# Designing a minibinder against a protease

Target protease: MELLCPAGNLPALKAAIENGADAVYIGLKDDTNARHFAGLNFTEKKLQEAVSFVHQHRRKLHIAINTFAHPDGYARWQRAVDMAAQLGADALILADIAMLEYASERYPHIERHVSVQASATNEEAIRFYHRNFDVARVVLPRVLSIHQVKQLARATPVPLEVFAFGSLCIMAEGRCYLSSYLTGESPNTVAPVRLPASYAGSKRRRGWNRVSTKC

Starting binder: DEKDIEEIFKLIEKVIKKYKLDEESSKVLFNLFDSLLEFEKKMTKAQFKILKDFLKFYTKNKPSFFYLLSDIQFYKAYGAEVFKKEFYKAYEN

All structures and outcomes here are model predictions, and none has been checked by experiment.

## Helices 2 and 4 and their surroundings

Problem. The first candidate mutates the binder's asparagine 31 to serine, serine 35 to alanine, tyrosine 67 to arginine and valine 82 to serine. Asn31 rests against target Tyr199 and Trp208, Ser35 grazes Tyr199, and Tyr67 meets target Tyr74 and Ala98. Val82 has no lasting contact. Do these mutations favour or disfavour binding?

Solution. They are predicted to do neither, and the starting design stays. The binder repositions, positions 31 and 35 lose contact, and Arg67 lies against target Tyr74 while hydrogen-bonding to the Pro71 backbone. Gains and losses may cancel.

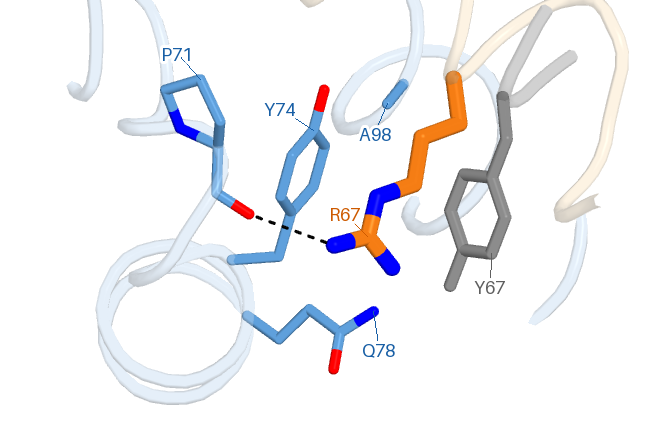
Tyrosine 67 to arginine, with the old side chain gray, the new one orange, and target Pro71, Tyr74, Gln78 and Ala98 blue. In every panel, a dashed line is a polar contact in that particular model; the text counts only contacts that most of the models share.

Problem. Take phenylalanine 74 to isoleucine, tyrosine 78 to arginine and phenylalanine 87 to glutamine. Phe74 lies against target Phe68, His70 and Pro71, Tyr78 meets target Val190, and Phe87 brushes Pro71. Does this candidate bind less well than the starting design?

Solution. Yes, it is predicted to bind less well. Ile74 loses target Phe68 and His70, while Arg78 hydrogen-bonds to the backbone of that loop. The binder moves, and its Ser64 loses a hydrogen bond to target Glu101. The loop may prefer a flat ring at position 74.

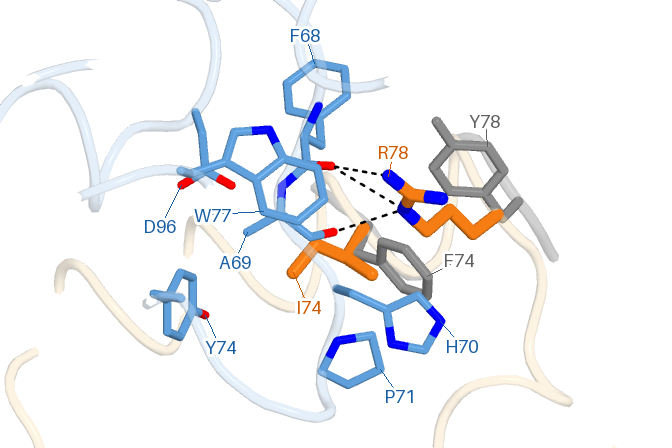
Phenylalanine 74 to isoleucine and tyrosine 78 to arginine, with target Phe68, Ala69, His70 and Pro71.

Problem. Consider glutamate 13 to serine and lysine 27 to leucine. Glu13 has no stable contact, whereas Lys27 touches target Glu124 and Trp208. Is binding strength sacrificed?

Solution. Yes, predicted strength falls sharply, and no reliable binding arrangement emerges. Removing a positive charge beside target Glu124 could be responsible, but the two mutations cannot be separated.

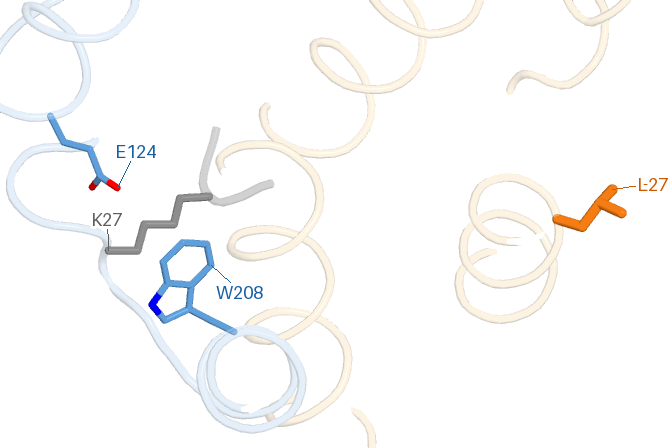
Lysine 27 to leucine, overlaid on the earlier pose, with target Glu124 and Trp208.

Problem. Now try isoleucine 5 to lysine and tyrosine 67 to lysine. Ile5 has no regular target partner. Tyr67 touches target Ala98 and Tyr74, hydrogen-bonding to the latter through its backbone. Does this candidate bind more tightly?

Solution. Yes, it is predicted to bind more tightly and becomes the best design so far. The binder settles differently, with Lys67 keeping both interactions with target Tyr74 but leaving Ala98, and Lys5 making no steady contact. These contacts do not explain the gain.

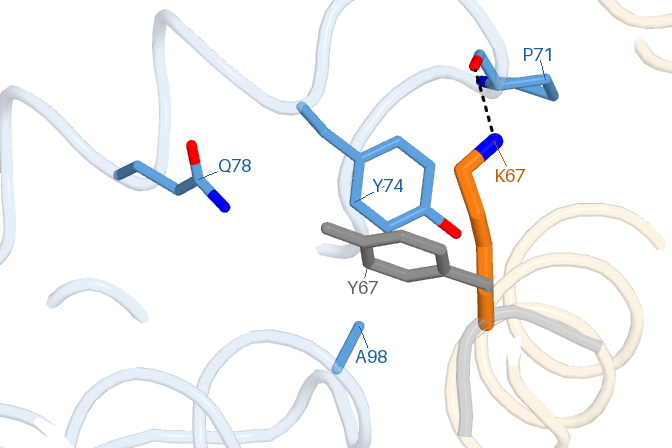
Tyrosine 67 to lysine, with target Pro71, Tyr74, Gln78 and Ala98.

## Around the target's Pro71 and Asp72

Problem. This candidate combines lysine 67 to arginine, phenylalanine 74 to tyrosine, lysine 89 to serine and alanine 90 to serine. Lys67 meets target Tyr74, and Phe74 covers target Ala69 to Pro71. Lys89 forms a salt bridge with target Asp72, while Ala90 touches Pro71 and Asp72. Is binding favoured or disfavoured?

Solution. The model disfavours it, so the mutations are dropped. Arg67 adds a hydrogen bond and the new tyrosine keeps its loop contacts, but Ser89 only skims target Asp72 and Ser90 leaves Pro71. Losing this salt bridge, and another between binder Lys27 and target Glu124, plausibly outweighs the additions.

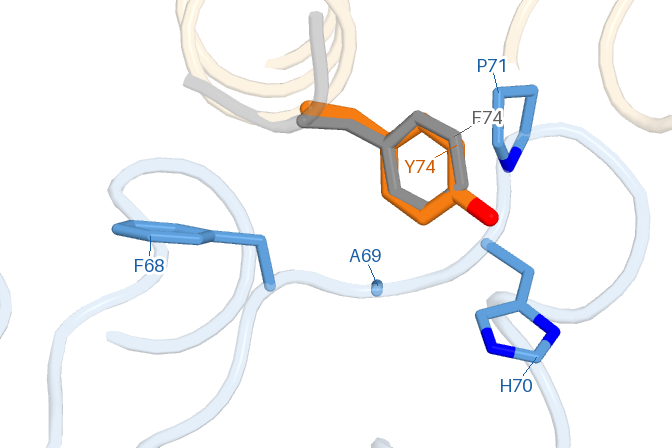
Phenylalanine 74 to tyrosine, with target Phe68, Ala69, His70 and Pro71.

Problem. The binder's Glu86 touches target Pro71 and sits close to the negatively charged Asp72. With glutamate 86 to serine alone, does it bind less well?

Solution. No, it is predicted to bind better, and this is now the best design so far. Ser86 still touches target Pro71 and hydrogen-bonds to both the side chain and backbone of Asp72. A small hydroxyl donor probably helps by turning charge repulsion into attraction.

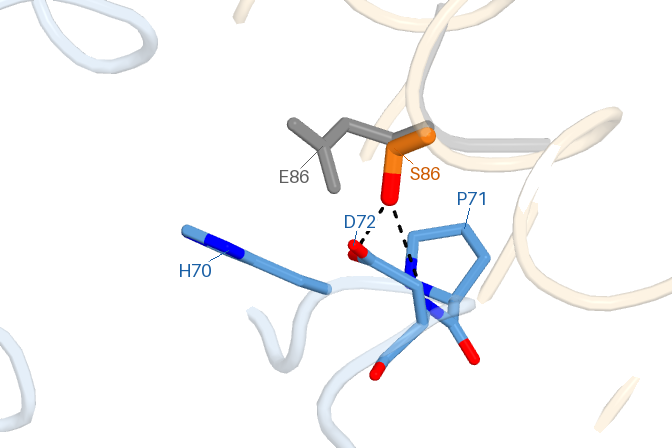
Glutamate 86 to serine, with the old binder overlaid on the new pose, beside target His70, Pro71 and Asp72.

Problem. Next come aspartate 71 to serine and phenylalanine 74 to histidine. Asp71 touches target Pro71 and hydrogen-bonds to target Tyr74, while Phe74 leans on target Phe68, His70 and Pro71. Do the mutations cost binding strength?

Solution. Yes, the predicted loss is large. Ser71 falls out of contact, and His74 exchanges the ring's packing for hydrogen bonds to target Asp96 and the Ala69 backbone. Losing Asp71 may let the neighbouring ring slip, though neither mutation is isolated.

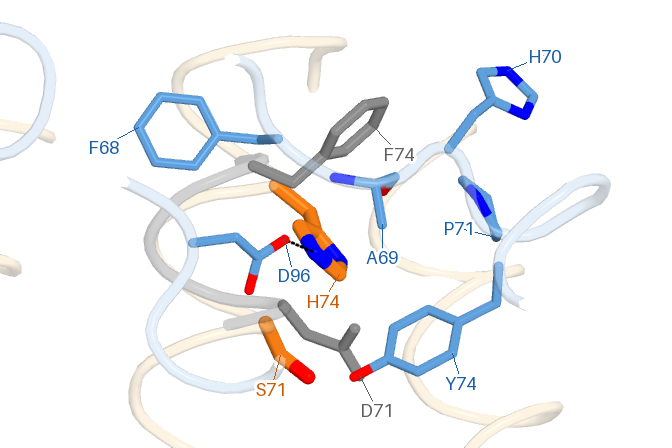
Phenylalanine 74 to histidine and aspartate 71 to serine, with target Phe68 to Pro71, Tyr74 and Asp96.

## Helix 4 against the target's Ile97 and Phe128

Problem. Suppose we change leucine 69 to isoleucine and alanine 77 to aspartate. Leu69 contacts target Ile97 and Phe128, and Ala77 rests on target Phe68. Is the candidate a tighter binder than the best design so far?

Solution. No, it is expected to bind much less tightly. Ile69 no longer reaches target Phe128, Asp77 sets a charge against Phe68, and binder Gln73 loses its hydrogen bond to the target's Ala95 backbone. Both altered shape and charge on a nonpolar surface are likely costs.

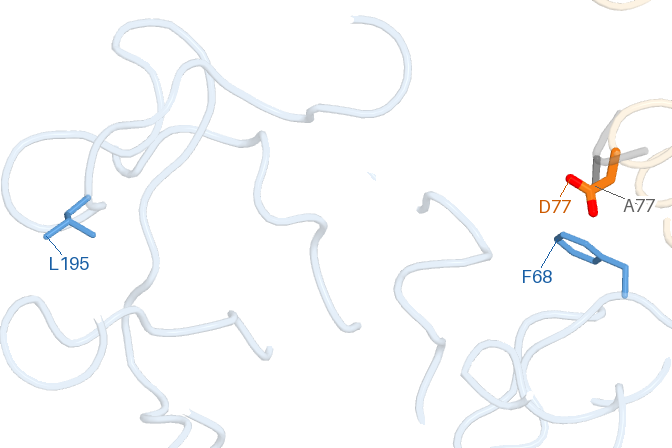
Alanine 77 to aspartate, with target Phe68 and Leu195.

Problem. Here the mutations are leucine 36 to lysine and leucine 69 to glutamate. Leu36 has no steady target contact, while Leu69 sits against target Ile97 and Phe128. Do they help or hinder binding?

Solution. They strongly hinder predicted binding, leaving no trustworthy model of the complex. Burying a carboxylate between hydrophobic side chains is probably costly, and Lys36 might also disturb the binder's fold.

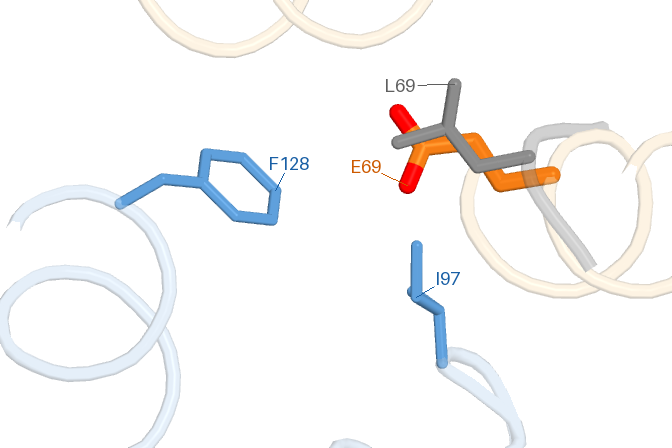
Leucine 69 to glutamate, with target Ile97 and Phe128.

Problem. Take glutamate 24 to glutamine, serine 70 to tyrosine and glutamine 73 to leucine. Glu24 forms a salt bridge with target Arg131, Ser70 hydrogen-bonds to target Tyr74 and Asp96, and Gln73 bonds to the backbone of target Ala95 and Ile97. Does this candidate bind less well?

Solution. Yes, far less well in the prediction, which cannot place it with confidence. Leucine cannot make glutamine's side-chain hydrogen bonds, tyrosine may be too bulky for serine's space, and the salt bridge loses its negative partner. Any of these could contribute.

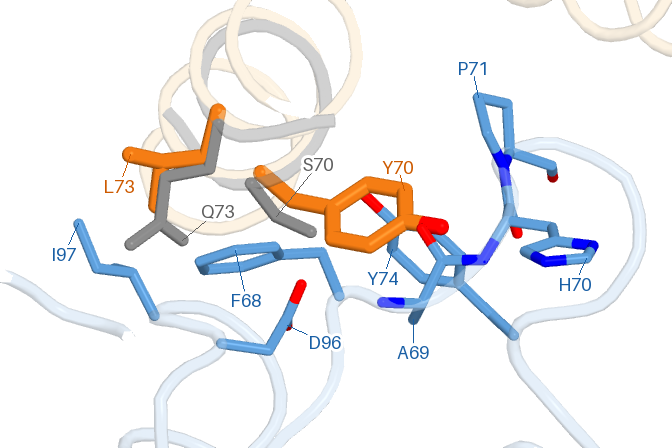
Serine 70 to tyrosine and glutamine 73 to leucine, overlaid on the earlier pose, with target Phe68, Tyr74, Asp96 and Ile97.

Problem. Consider phenylalanine 66 to tyrosine with tyrosine 78 to aspartate. Phe66 nestles among target Ile97, Glu101, Phe128, Asn132 and Phe133, while Tyr78 currently has no lasting contact. Is strength sacrificed?

Solution. Yes, computed strength declines. Tyr66 gains a hydrogen bond to target Asn132 but loses Phe128, and Asp78 finds no partner. The hydroxyl may pull the ring from its best seat, although Asp78 could share the blame.

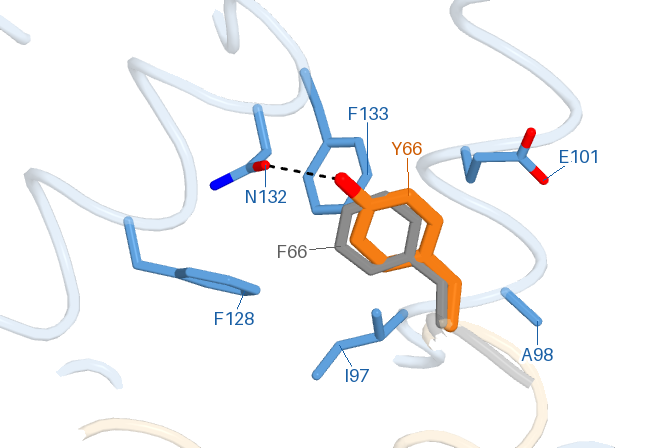
Phenylalanine 66 to tyrosine, with target Ile97, Glu101, Phe128, Asn132 and Phe133.

Problem. Now try phenylalanine 66 to serine, serine 70 to lysine and valine 82 to tryptophan. Phe66 fills the pocket just described, Ser70 bonds to target Tyr74 and Asp96, and Val82 lacks a stable contact. Does binding tighten?

Solution. No, predicted binding is much weaker, with no dependable docked structure. Serine would leave the pocket largely empty, and lysine is probably too long for position 70, despite the target's acidic Asp96 nearby.

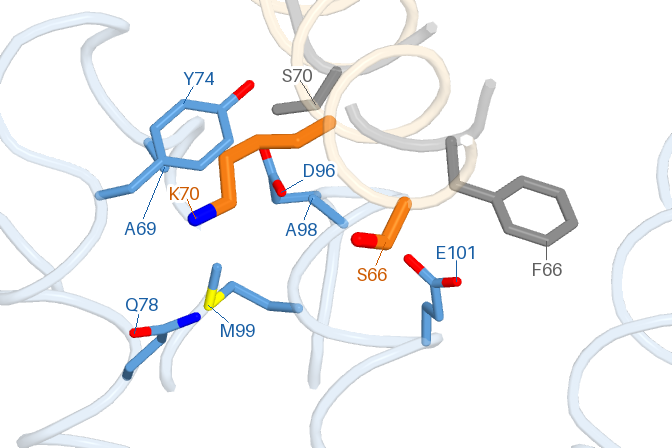
Serine 70 to lysine and phenylalanine 66 to serine, overlaid on the earlier pose, with target Tyr74, Asp96, Ala98 and Glu101.

## The Phe68 loop and the edge of the interface

Problem. This candidate carries glutamate 6 to lysine, phenylalanine 74 to histidine and tyrosine 75 to tryptophan. Of the old residues, only Phe74 steadily touches the target, at Phe68, His70 and Pro71. Is binding favoured or disfavoured?

Solution. It is favoured in the prediction, and the candidate becomes the best design so far. His74 keeps those contacts and hydrogen-bonds to target His70, while binder Tyr78 now meets target Phe68 and bonds to its backbone. Lys6 and Trp75 make no steady contact. Histidine fared badly alongside Ser71, so its value may depend on neighbours that keep its ring seated.

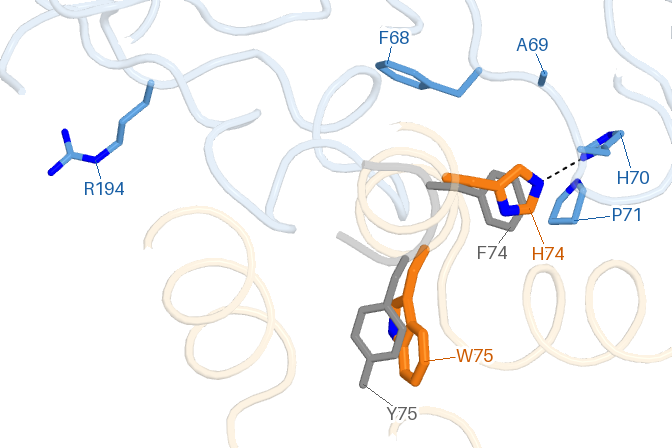
Phenylalanine 74 to histidine and tyrosine 75 to tryptophan, with target Phe68, His70, Pro71 and Arg194.

Problem. We change phenylalanine 33 to isoleucine, proline 63 to glutamine, lysine 76 to isoleucine and glutamate 92 to methionine. None of the old residues holds a contact with the target. Does this candidate bind less well?

Solution. No, it is predicted to bind better and takes over as the best design so far. Ile76 just grazes target Val193 and Arg194, and the other new residues remain without partners. The binder adjusts its position, and its Phe87 now rests on target Pro71. The benefit may be indirect, and no single mutation can claim it.

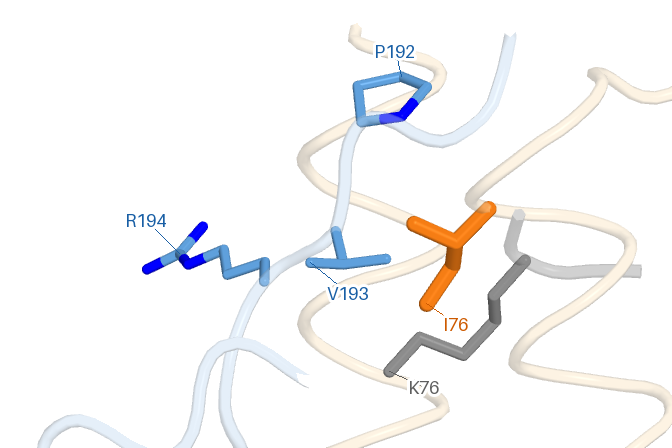
Lysine 76 to isoleucine, with target Pro192, Val193 and Arg194.

## The Phe133 pocket and Pro71

Problem. Take phenylalanine 66 to valine, leucine 69 to proline, glutamine 73 to glutamate and phenylalanine 87 to tyrosine. Phe66 and Leu69 share target Ile97 and Phe128, Gln73 bonds to the target backbone, and Phe87 touches target Pro71. Is binding strength given up?

Solution. Yes, the modelled loss is severe, and no convincing complex forms. Valine probably underfills the pocket, proline tends to break helices, and glutamate lacks glutamine's hydrogen-bond donor.

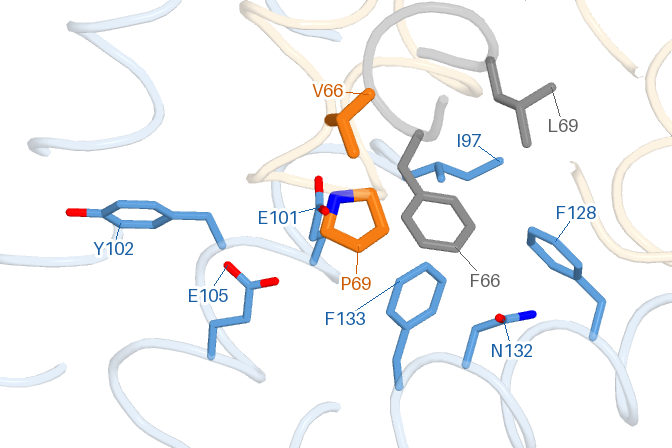
Phenylalanine 66 to valine and leucine 69 to proline, overlaid on the earlier pose, with target Ile97, Glu101, Phe128 and Phe133.

Problem. Binder Phe66 contacts target Ile97, Glu101, Phe128, Asn132 and Phe133. Does phenylalanine 66 to leucine, on its own, give tighter binding?

Solution. No, predicted binding is less tight. Leu66 loses target Phe128 and Asn132, the binder shifts, and its Ser64 no longer bonds to target Glu101. Hydrophobicity alone seems insufficient, since the pocket apparently needs the ring's reach.

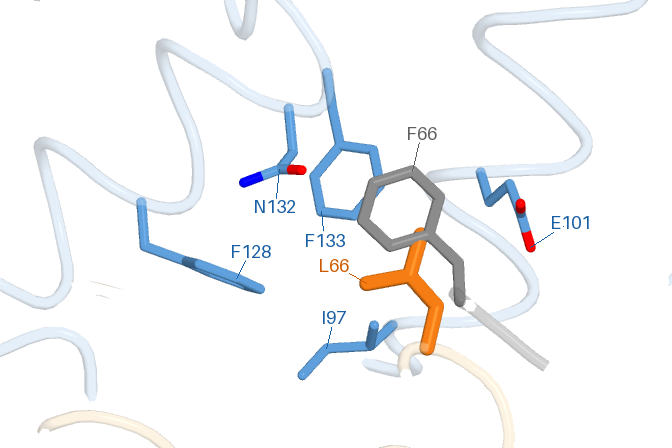
Phenylalanine 66 to leucine, with target Ile97, Glu101, Phe128, Asn132 and Phe133.

Problem. The binder's Phe83 lies against target Pro71. Does phenylalanine 83 to leucine favour or disfavour binding?

Solution. It disfavours predicted binding. Leu83 still meets target Pro71, but the binder moves, its Phe87 leaving Pro71 and its Ser70 leaving target Ala98. The larger ring probably supports the surrounding contacts.

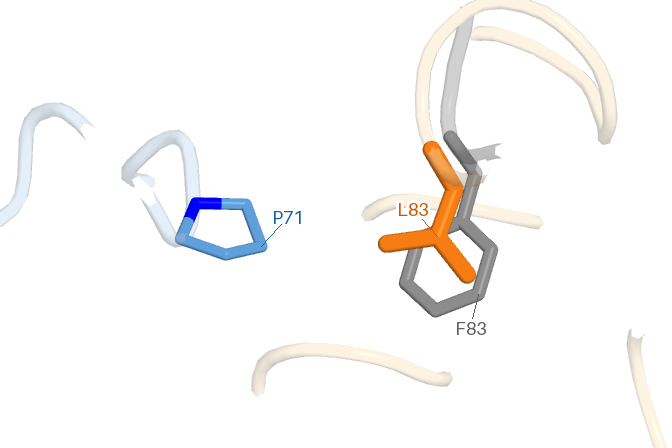
Phenylalanine 83 to leucine, with the old binder overlaid on the new pose, beside target Pro71.

## What this target wants

The best design overall carries Lys5, Lys6, Ile33, Gln63, Lys67, His74, Trp75, Ile76, Ser86 and Met92. It is predicted to bind far better than the starting design, with a confidently modelled interface.

Final binder: DEKDKKEIFKLIEKVIKKYKLDEESSKVLFNLIDSLLEFEKKMTKAQFKILKDFLKFYTKNKQSFFKLLSDIQHWIAYGAEVFKKSFYKAYMN

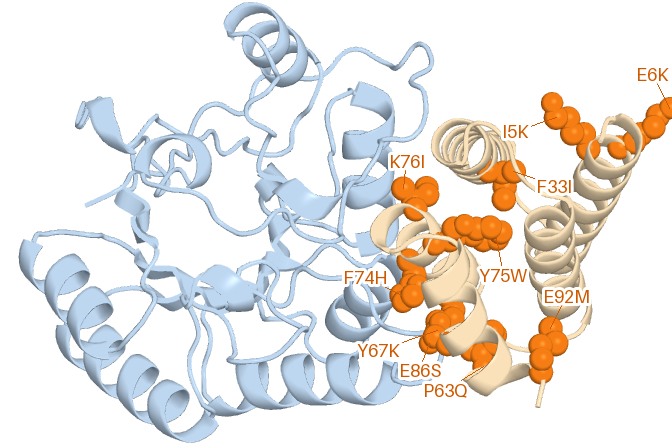
The final complex, with the target pale blue, the binder pale orange and side chains that differ from the start as orange spheres.

The predictions favour an interface centred on the binder's helix 4. Phenylalanine at 66 and leucine at 69 cover the hydrophobic patch around target Ile97 and Phe128. A small Ser70 bonds to target Asp96, and Gln73 bonds to the neighbouring backbone. The target's Phe68 loop suits a well-seated ring at 74, here histidine, with a small nonpolar Ala77 and an aromatic Tyr78 beside it.

On helix 5, the predictions favour phenylalanines at 83 and 87 against target Pro71, with Ser86 and Lys89 complementing target Asp72. At the other edge, binder Asp22 and Glu24 pair with target Arg131.

They argue against negative charge beside target Asp72 and against smaller side chains at 66 or 83, on the evidence of single mutations. Less certainly, because these mutations came in groups, they discourage charge at 69 or 77, bulk at 70, and replacing Lys27, Asp71 or Gln73.